Designing a nanobody against a GS catalytic domain-containing protein

The surface this nanobody covers is a largely hydrophobic patch of helices, with an exposed strand edge and a few charged residues along one side. The target is a GS catalytic domain-containing protein, possibly just one domain of it, and the binder is 120 residues long.

Target sequence: MMESVVASILELTNQSLYMLTAVNDFDRFVPHFMAPVNISWGGNNRTTLLRIPNSPKANKRIEFRLPSSNAAPELVIIFLLTATLEGLKIKKAYKKIYGSAYDKQYGLTPLLANLIEAKKCFRFIEIIANYTS

Starting nanobody: QVKLQQSGGGLVQPGGSLRLSCAASESISGPSPMGWYRQAPGNQRELVATIINDVLLLYADSVKGRFTISRDNAKNTVYLQMNNLEPGDTAVYYCNLLILDPDGRLLNYWGQGTQVTVSS

A model of the two together, with the target as the first chain:
């Protein structure tokens, strides 16, 4: 359950960024404020997109850390809910990042850099259409 | 029909802490987002924090590191712990529950609102 939800969010974020962000939000994908810059997850790691603090299994939580203060919150919530449902079907695993996700040695996929690229890669509505029929 | 009963809130000085509670009248399924919005006079209602599918946490950028959302499934209650409060946190805080019904409609349920005032 949790691993598939993590994989789903990591797979879907770049292709959904167009609905998750506004123009000014892309300037915040920098290490300056401990913001995420790539498709990554870690434990109690404040450099990754997904943070899963060390806790007993009953209390495990996934924090989605994408800066999105200028986007409509309803769209972010719908994205996360959909990623949860899609995750029930995804059997991929992503490596846990133990160090700084800013370190280029990990070869992590960057978050898309601007709204133009986000629009080009936007496929989220196609995913919803496949599951509402 | 789900009813949301809020408690907590009040007047606090800058730097202080408050804890808000919201109890649902019945069990809420794990996928359903539950959390908090706030509205200051003259502003639109804005998201503060939500928990989705009992595992996903989403925070507004302005409250990250200061606010913590949590859920007690045995009590059908969500909590918002607010630390290091600032005058900009002054607002009416509303509990929200979002249910996706089988027909694909998104149903919003709102609590009654709780005033939080941060002033010296």
């Amino acid at each position: 359950m949790m691993e598939s939800v993590v994989a789903s969010i990591l797979e879907l974020t770049n292709q959904s960024l167009y609905m998750l962000t506004a123009v000014n939000d892309f300037d915040r994908f920098v290490p300056h404020f401990m913001a995420p810059v790539n498709i990554s997850w870690g434990g109690n790691n404040r450099t990754t997109l997904l943070r899963i603090p060390n806790s007993p299994k009953a209390n495990k939580r996934i924090e989605f850390r994408l800066p999105s203060s200028n986007a409509a919150p309803e769209l972010v919530i719908i994205f996360l809910l959909t990623a949860t449902l899609e995750g029930l079907k995804i059997k991929k695993a992503y490596k846990k990042i133990y160090g700084s996700a800013y370190d280029k040695q990990y070869g992590l996929t960057p978050l898309l850099a601007n709204l133009i690229e986000a629009k080009k890669c936007f496929r989220f509505i196609e995913i919803i259409a496949n599951y509402t029929s | 029909q789900v009813k949301l009963q809020q408690s907590g809130g009040g007047l606090v000085q800058p730097g202080g802490s408050l804890r808000l509670s919201c109890a649902a009248s019945e069990s809420i399924s794990g996928p359903s987002p539950m959390g908090w919005y706030r509205q200051a006079p003259g502003n639109q209602r804005e998201l503060v924090a939500t928990i989705i599918n009992d595992v996903l946490l989403l925070y507004a950028d302005s409250v990250k590191g200061r606010f913590t959302i949590s859920r007690d499934n045995a009590k059908n209650t969500v909590y918002l712990q607010m630390n290091n409060l600032e005058p900009g946190d002054t607002a009416v805080y509303y509990c929200n529950l979002l249910i996706l019904d089988p027909d694909g409609r998104l149903l919003n349920y709102w609590g009654q609102g709780t005033q939080v005032t941060v002033s010296s």

At the start, the binder's CDR2 loop does most of the work, pairing its backbone with target Ile62 and Phe64 and resting against the helix that carries Ile77, Leu80 and Thr84. Residues are numbered sequentially along each chain, not by an antibody scheme.

All the structures and binding effects here are computed predictions, with nothing measured. Each candidate makes a few swaps in the binder and is compared with the baseline, the best design so far. Swaps carry forward only when a candidate becomes the new baseline.

Candidate 1. What happens with Pro31 to Ile in CDR1 and Thr50 to Val in CDR2? Prediction: the nanobody is less likely to bind, by the model. In the baseline, Pro31 grazes target Leu81 and Thr50 rests on target Ile77. Greasier side chains might seem to suit those partners, but the candidate has no reliable pose, so contacts cannot explain the loss.

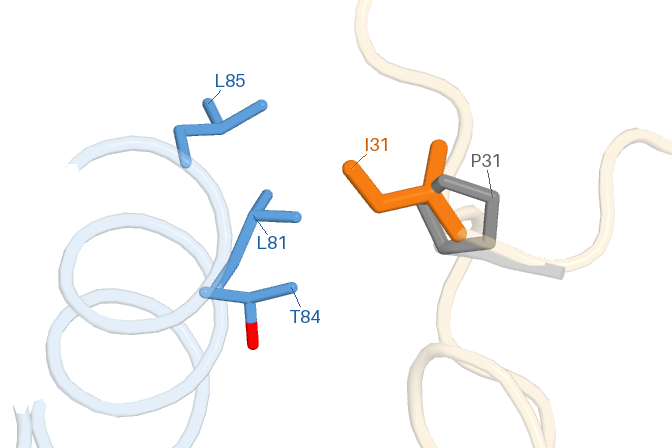
Pro31 to Ile near target Leu81, Thr84 and Leu85, with the old side chain gray, the new one orange and target residues blue. Here and below, any dashes link polar atoms that lie close in one sampled model; some don't hold up in repeat predictions, and the text doesn't count them.

Candidate 2. How about Asn53 to Tyr and Tyr59 to Asn, both in CDR2? Prediction: the pair is expected to impair binding. Asn53 starts against target Thr84, and Tyr59 against target Glu63. The swaps add a large ring at one site and remove one from the other, but the resulting pose is too uncertain to show which matters.

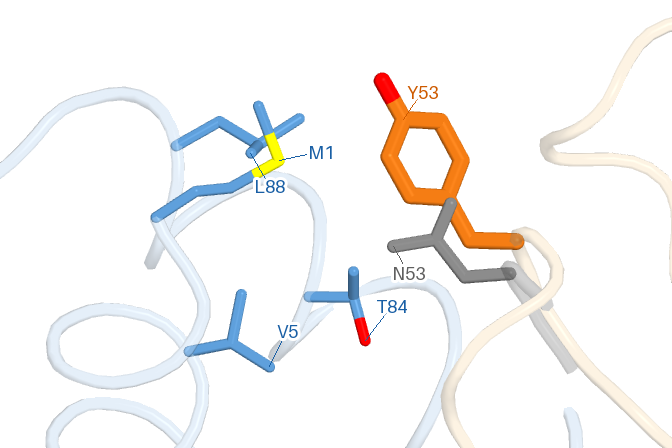
Asn53 to Tyr, with target Met1, Val5, Thr84 and Leu88.

Candidate 3. What do Ile52 to Val and Val55 to Met do in CDR2? Prediction: they are expected to improve binding, and this becomes the baseline. The smaller Val52 still meets target Ile77, Leu80 and Leu81. Met55 keeps the backbone hydrogen bond to target Ile62 and the packing on Met2 and Ile62, while adding Val5, plausibly thanks to its longer, flexible side chain. Binder Asn53 also gains a hydrogen bond to target Thr84.

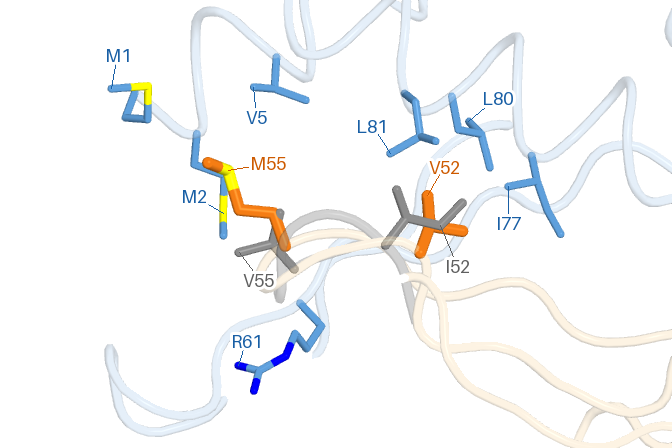
Val55 to Met and Ile52 to Val, with target Met2, Val5, Ile77, Leu80 and Leu81.

Candidate 4. What comes of Pro33 to Ala in CDR1, Asn53 to Ser in CDR2 and Leu98 to Ala in CDR3? Prediction: the nanobody is much more likely to bind, by the model, and all three swaps join the baseline. Ala33 and Ala98 largely give up their predecessors' contacts with target Ile77, and Ser53 sits against target Thr84 where Asn53 made a hydrogen bond. Elsewhere, binder Asp54 gains a salt bridge to target Arg61. Smaller side chains may let the loops settle better, though no single swap can take the credit.

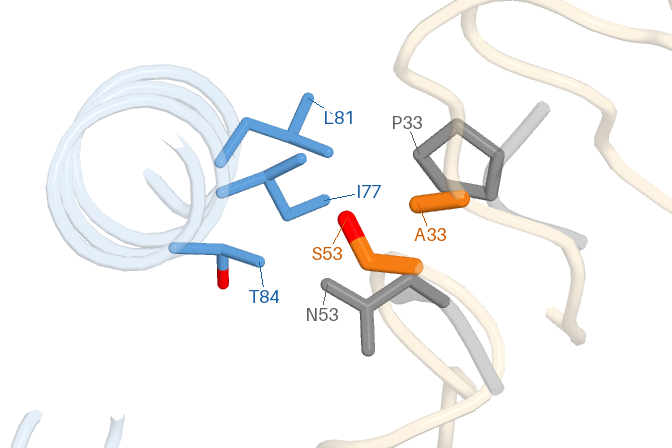
Asn53 to Ser and Pro33 to Ala, with target Ile77, Leu81 and Thr84.

Candidate 5. What about Val52 to Ile, Asp54 to Glu and Met55 to Ile, all in CDR2? Prediction: the modelled effect is about neutral, so the baseline stays. Ile52 keeps target Leu80 and Leu81, while Ile55 trades target Val5 for Met2. Glu54 retains a backbone hydrogen bond with target Arg61 but loses the salt bridge. These conservative swaps appear tolerated as a set.

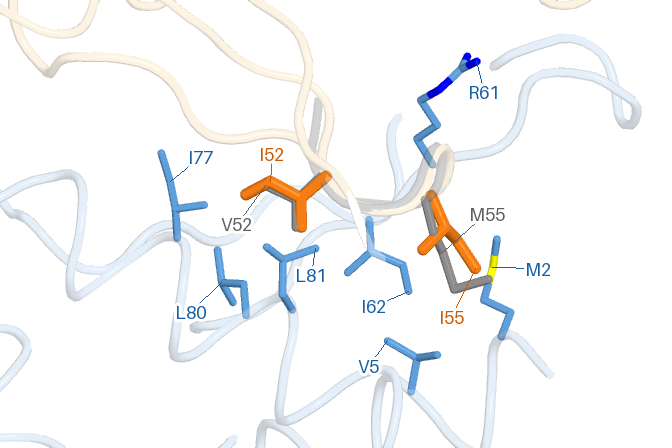
Met55 to Ile and Val52 to Ile, with target Met2, Val5, Ile62, Leu80 and Leu81.

Candidate 6. How do Ser53 to Thr and Leu56 to His fare in CDR2? Prediction: the computed effect is negative. Thr53 keeps target Thr84 and adds Leu81. Leu56 nestles among target Val5, Ile9, Ile62 and Leu80, whereas His56 loses the first two and hydrogen-bonds to Thr84. That bond may be poor compensation for putting a polar ring in a hydrophobic pocket.

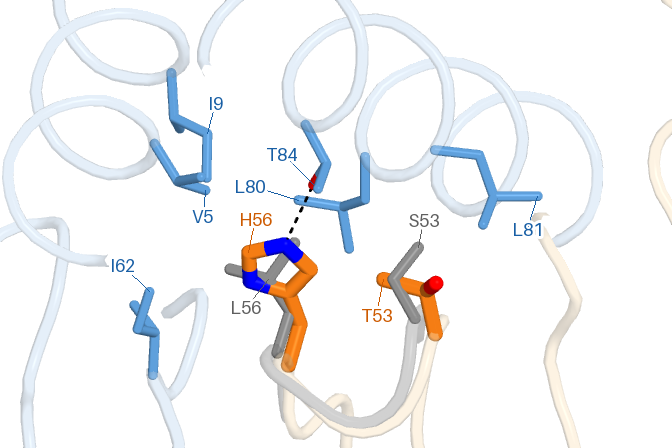
Leu56 to His and Ser53 to Thr, with target Val5, Ile9, Ile62, Leu80 and Thr84.

Candidate 7. What follows from Thr50 to Val and Leu57 to Phe in CDR2? Prediction: binding is expected to suffer. Val50 has less contact with target Ile77 than Thr50 does. Phe57 preserves the backbone pairing but loses target Glu63, and binder Asp54 loses both its links to target Arg61. The larger ring may be disturbing this charged edge.

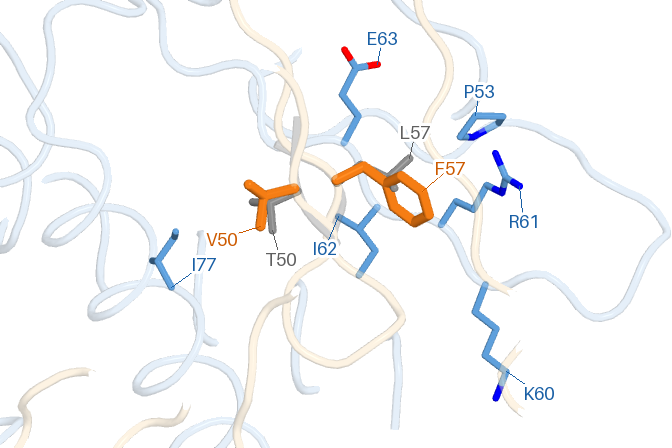
Leu57 to Phe and Thr50 to Val, with target Arg61, Ile62, Glu63 and Ile77.

Candidate 8. What if we combine Ser53 to Glu in CDR2 with Leu106 to Ser in CDR3? Prediction: binding becomes less likely, by the model. Glu53 all but leaves target Thr84. Leu106 spans target Glu74, Ile77 and Ile78, but the short, polar Ser106 reaches only Ile78. Binder Val52 also loses target Leu80 and Leu81, so thinner coverage of the helix is a plausible cause.

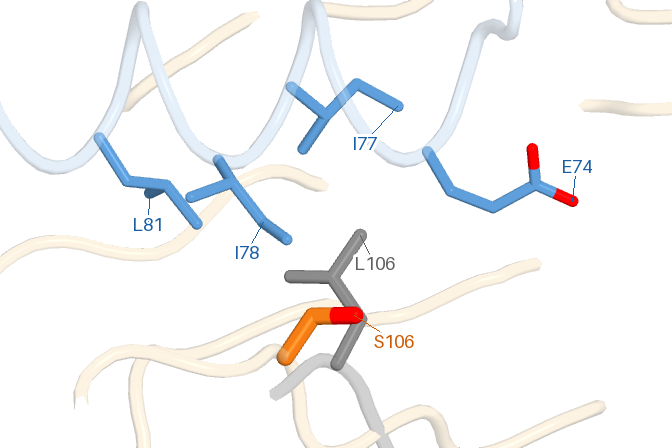
Leu106 to Ser, with target Glu74, Ile77, Ile78 and Leu81.

Candidate 9. How about Leu56 to Ile in CDR2 and Gly104 to Phe in CDR3? Prediction: the modelled effect is positive, making this the new baseline. Ile56 keeps the same pocket partners as leucine. Gly104 only brushes target Ile78, while Phe104 lays its ring against target Thr82, Leu85, Ile128, Tyr131 and Thr132. This newly covered, mostly nonpolar patch is the likelier source of the gain, although neither swap is tested alone.

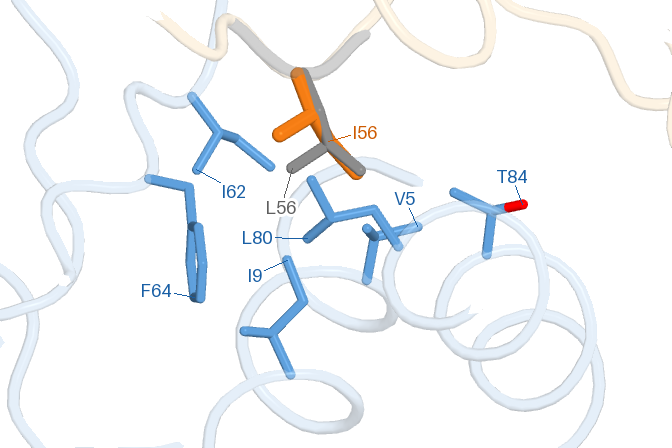
Leu56 to Ile, with target Val5, Ile9, Ile62 and Leu80.

Candidate 10. What do Ser32 to Lys in CDR1 and Met55 to Trp in CDR2 bring? Prediction: together they are expected to impair binding. Position 32 only skims target Leu81 either way. Trp55 gains target Met1 and keeps its backbone bond, but its side chain leaves target Ile62, and binder Asp54 loses its salt bridge. The rigid ring may be too bulky here.

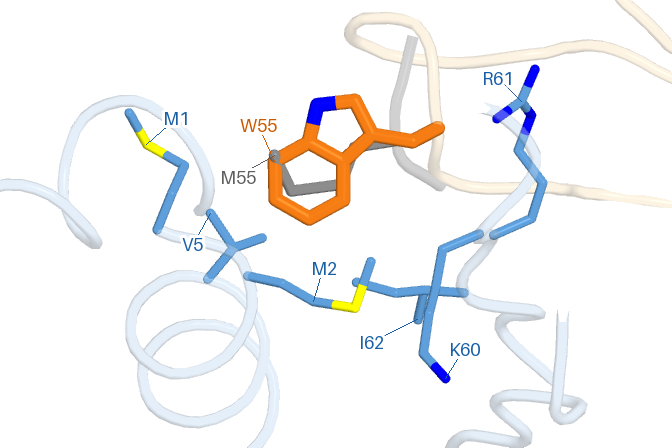
Met55 to Trp, with target Met1, Met2, Val5, Arg61 and Ile62.

Candidate 11. What happens with Ser53 to Asp in CDR2 and Asp103 to Val in CDR3? Prediction: binding is about as likely as before, by the model, and the baseline stands. Ser53 hydrogen-bonds to target Thr84 in this baseline, and Asp53 does too, while also touching Leu81. A short polar group seems adequate. Position 103 hardly meets target Thr132 with either side chain.

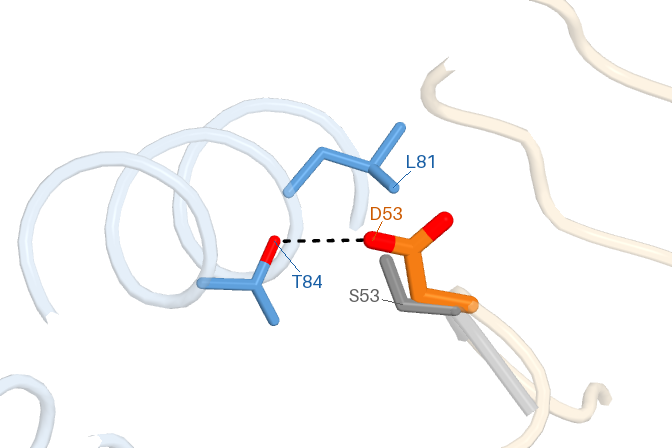
Ser53 to Asp, with target Leu81 and Thr84.

Candidate 12. What comes of Thr50 to Glu, Leu57 to Ile and Tyr59 to Arg in CDR2? Prediction: the computed effect is strongly negative. The nanobody adopts a different pose, with Glu50 off target Ile77 and Arg59 making a backbone bond to target Tyr131. Position 57 no longer pairs with target Ile62 and Phe64. A charge facing the hydrophobic helix could be responsible, but the swaps cannot be separated.

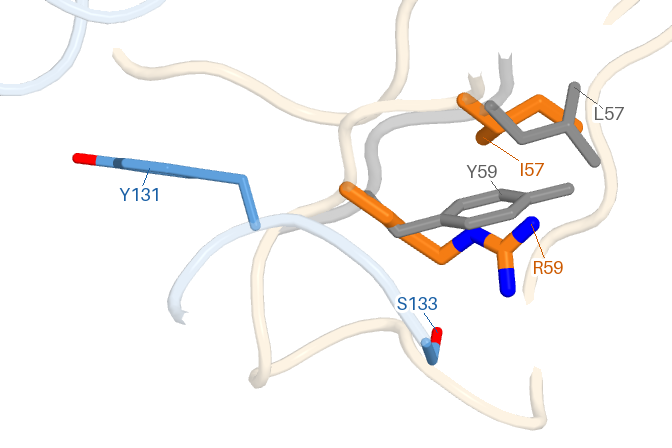
Leu57 to Ile and Tyr59 to Arg near target Tyr131 and Ser133, with the old binder laid onto the candidate's pose.

Candidate 13. How do Pro31 to Ile in CDR1 and Ser53 to Gln in CDR2 fare? Prediction: they are expected to impair binding severely. Pro31 touches target Leu85, and Ile31 adds Leu81 and Thr84. However, the longer Gln53 loses the hydrogen bond to target Thr84, and binder Ile56 loses target Val5. The two larger residues may crowd each other, so extra contact need not mean a better fit.

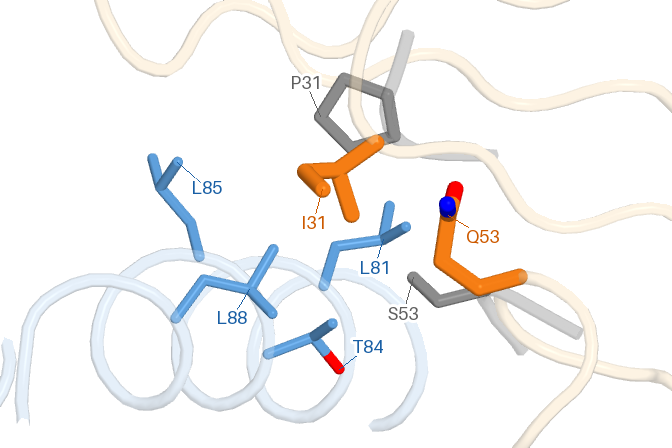
Pro31 to Ile and Ser53 to Gln, with target Leu81, Thr84, Leu85 and Leu88.

Candidate 14. What about Met55 to Val and Ile56 to Leu in CDR2, with Phe104 to Gly in CDR3? Prediction: this return to starting residues is less likely to bind, by the model. Leu56 still fills its pocket, but Val55 keeps only its backbone bond, losing the packing on target Met2, Val5 and Ile62. Gly104 vacates the patch around target Tyr131. Either loss of hydrophobic contact could explain the decline.

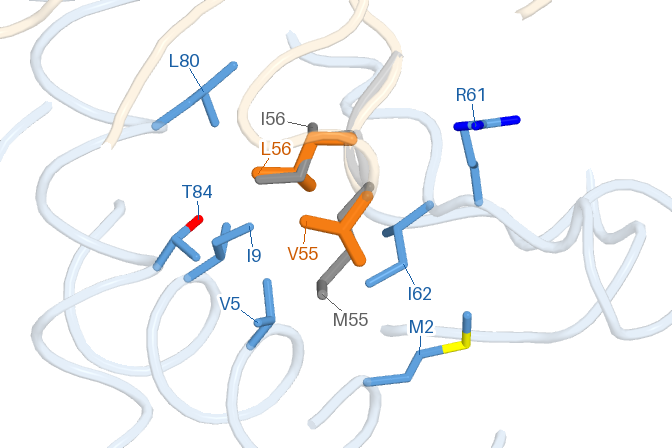
Ile56 to Leu and Met55 to Val, with target Met2, Val5, Ile9, Ile62 and Leu80.

Candidate 15. What follows from Ala33 to Phe in CDR1 and Met55 to Val in CDR2? Prediction: the modelled effect is negative and large. Val55 again sheds its side-chain contacts. Phe33 presses on target Ile77 and Leu81, where alanine only grazes Ile77. Meanwhile binder Tyr37, Ile56 and Phe104 lose target Pro73, Ile62 and Thr82, respectively, suggesting that the ring may wedge the surfaces apart.

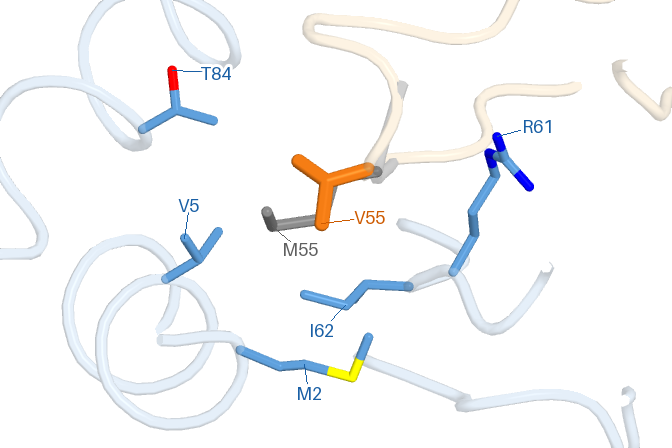
Met55 to Val, with target Met2, Val5, Arg61 and Ile62.

Candidate 16. What do Ser53 to Gly and Ile56 to Leu do in CDR2? Prediction: they are expected to weaken binding. Leu56 keeps the pocket contacts, but Gly53 has no hydroxyl to offer target Thr84. Neighboring Asp54 also loses both links to target Arg61, perhaps because glycine loosens the turn.

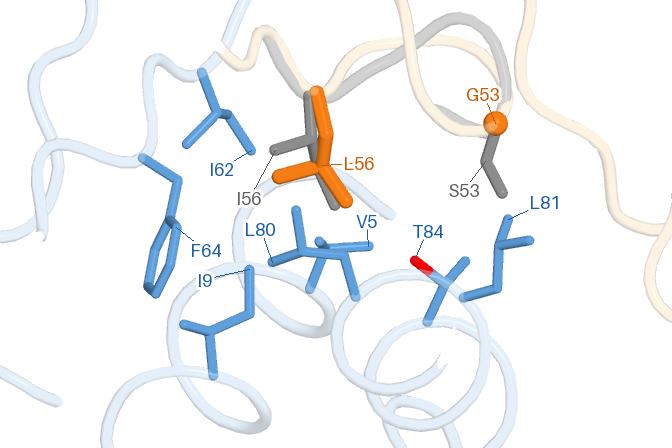
Ile56 to Leu and Ser53 to Gly, with target Val5, Ile9, Leu80 and Thr84.

Candidate 17. How about Pro31 to Lys in CDR1 and Asp103 to Thr in CDR3? Prediction: modelled binding is essentially unchanged, and the baseline remains. Lys31 touches target Leu85 as proline does, presumably with the hydrocarbon part of its side chain. Thr103 gives up only a marginal contact with target Thr132.

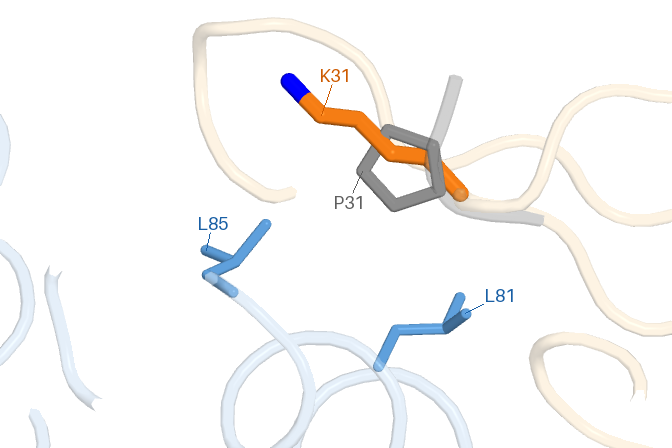
Pro31 to Lys, with target Leu81 and Leu85.

Candidate 18. What happens with Tyr59 to Trp in CDR2 and Leu106 to Gly in CDR3? Prediction: the computed effect is negative. Trp59 loses an already faint contact with target Glu63. Gly106 leaves target Glu74 and Ile77 and scarcely reaches Ile78. As with serine at this position, removing leucine's cover from the helix is a likely cost.

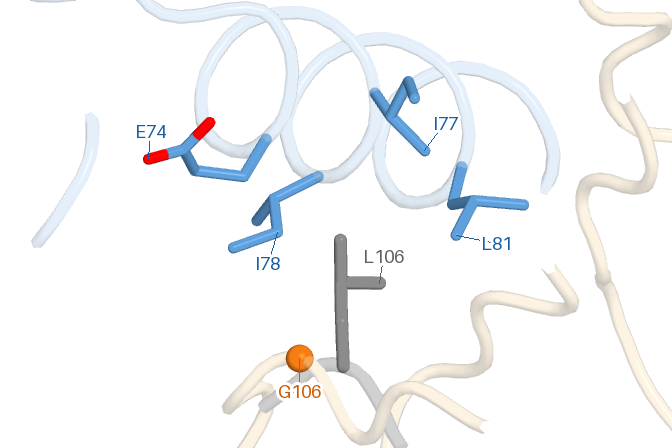
Leu106 to Gly, with target Glu74, Ile77, Ile78 and Leu81.

The best design overall is candidate 9, which is much more likely to bind than the starting nanobody, by the model, and has a confidently predicted interface. It carries Pro33 to Ala, Ile52 to Val, Asn53 to Ser, Val55 to Met, Leu56 to Ile, Leu98 to Ala and Gly104 to Phe.

Final nanobody: QVKLQQSGGGLVQPGGSLRLSCAASESISGPSAMGWYRQAPGNQRELVATIVSDMILLYADSVKGRFTISRDNAKNTVYLQMNNLEPGDTAVYYCNLAILDPDFRLLNYWGQGTQVTVSS

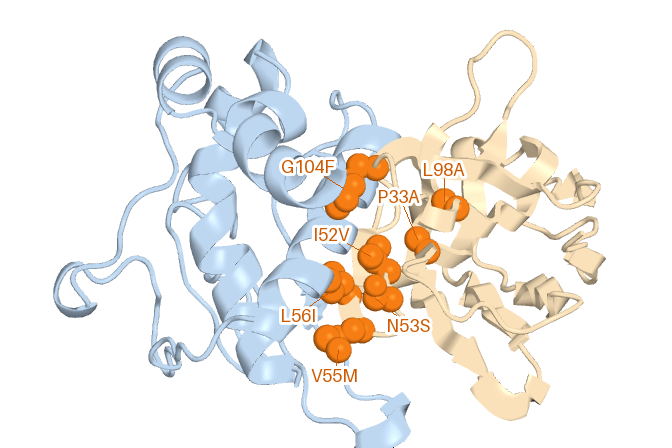
The whole final complex, with the target pale blue, the binder pale orange and side chains that differ from the start as orange spheres.

So what does this target want? The predictions favor a CDR2 whose backbone, at positions 55 and 57, pairs with target Ile62 and Phe64. Around that anchor they favor aliphatic side chains: Val or Ile at 52 against target Leu80 and Leu81, Met or perhaps Ile at 55, and Ile or Leu at 56 in the pocket lined by target Val5, Ile9, Ile62 and Leu80. Position 53 suits Ser or Asp, which can hydrogen-bond to target Thr84. Binder Asp54 and framework Asp61 supply salt bridges to target Arg61 and Arg28, respectively.

In CDR3, the predictions favor Phe104 on the patch around target Leu85 and Tyr131, and Leu106 over target Ile77 and Ile78. Position 103 appears permissive. Because the swaps come in groups, the warnings are inferences: avoid large rings at binder positions 33, 53, 55 and 57, long side chains or glycine at 53, a polar ring at 56, a charge at 50, and small residues at 106.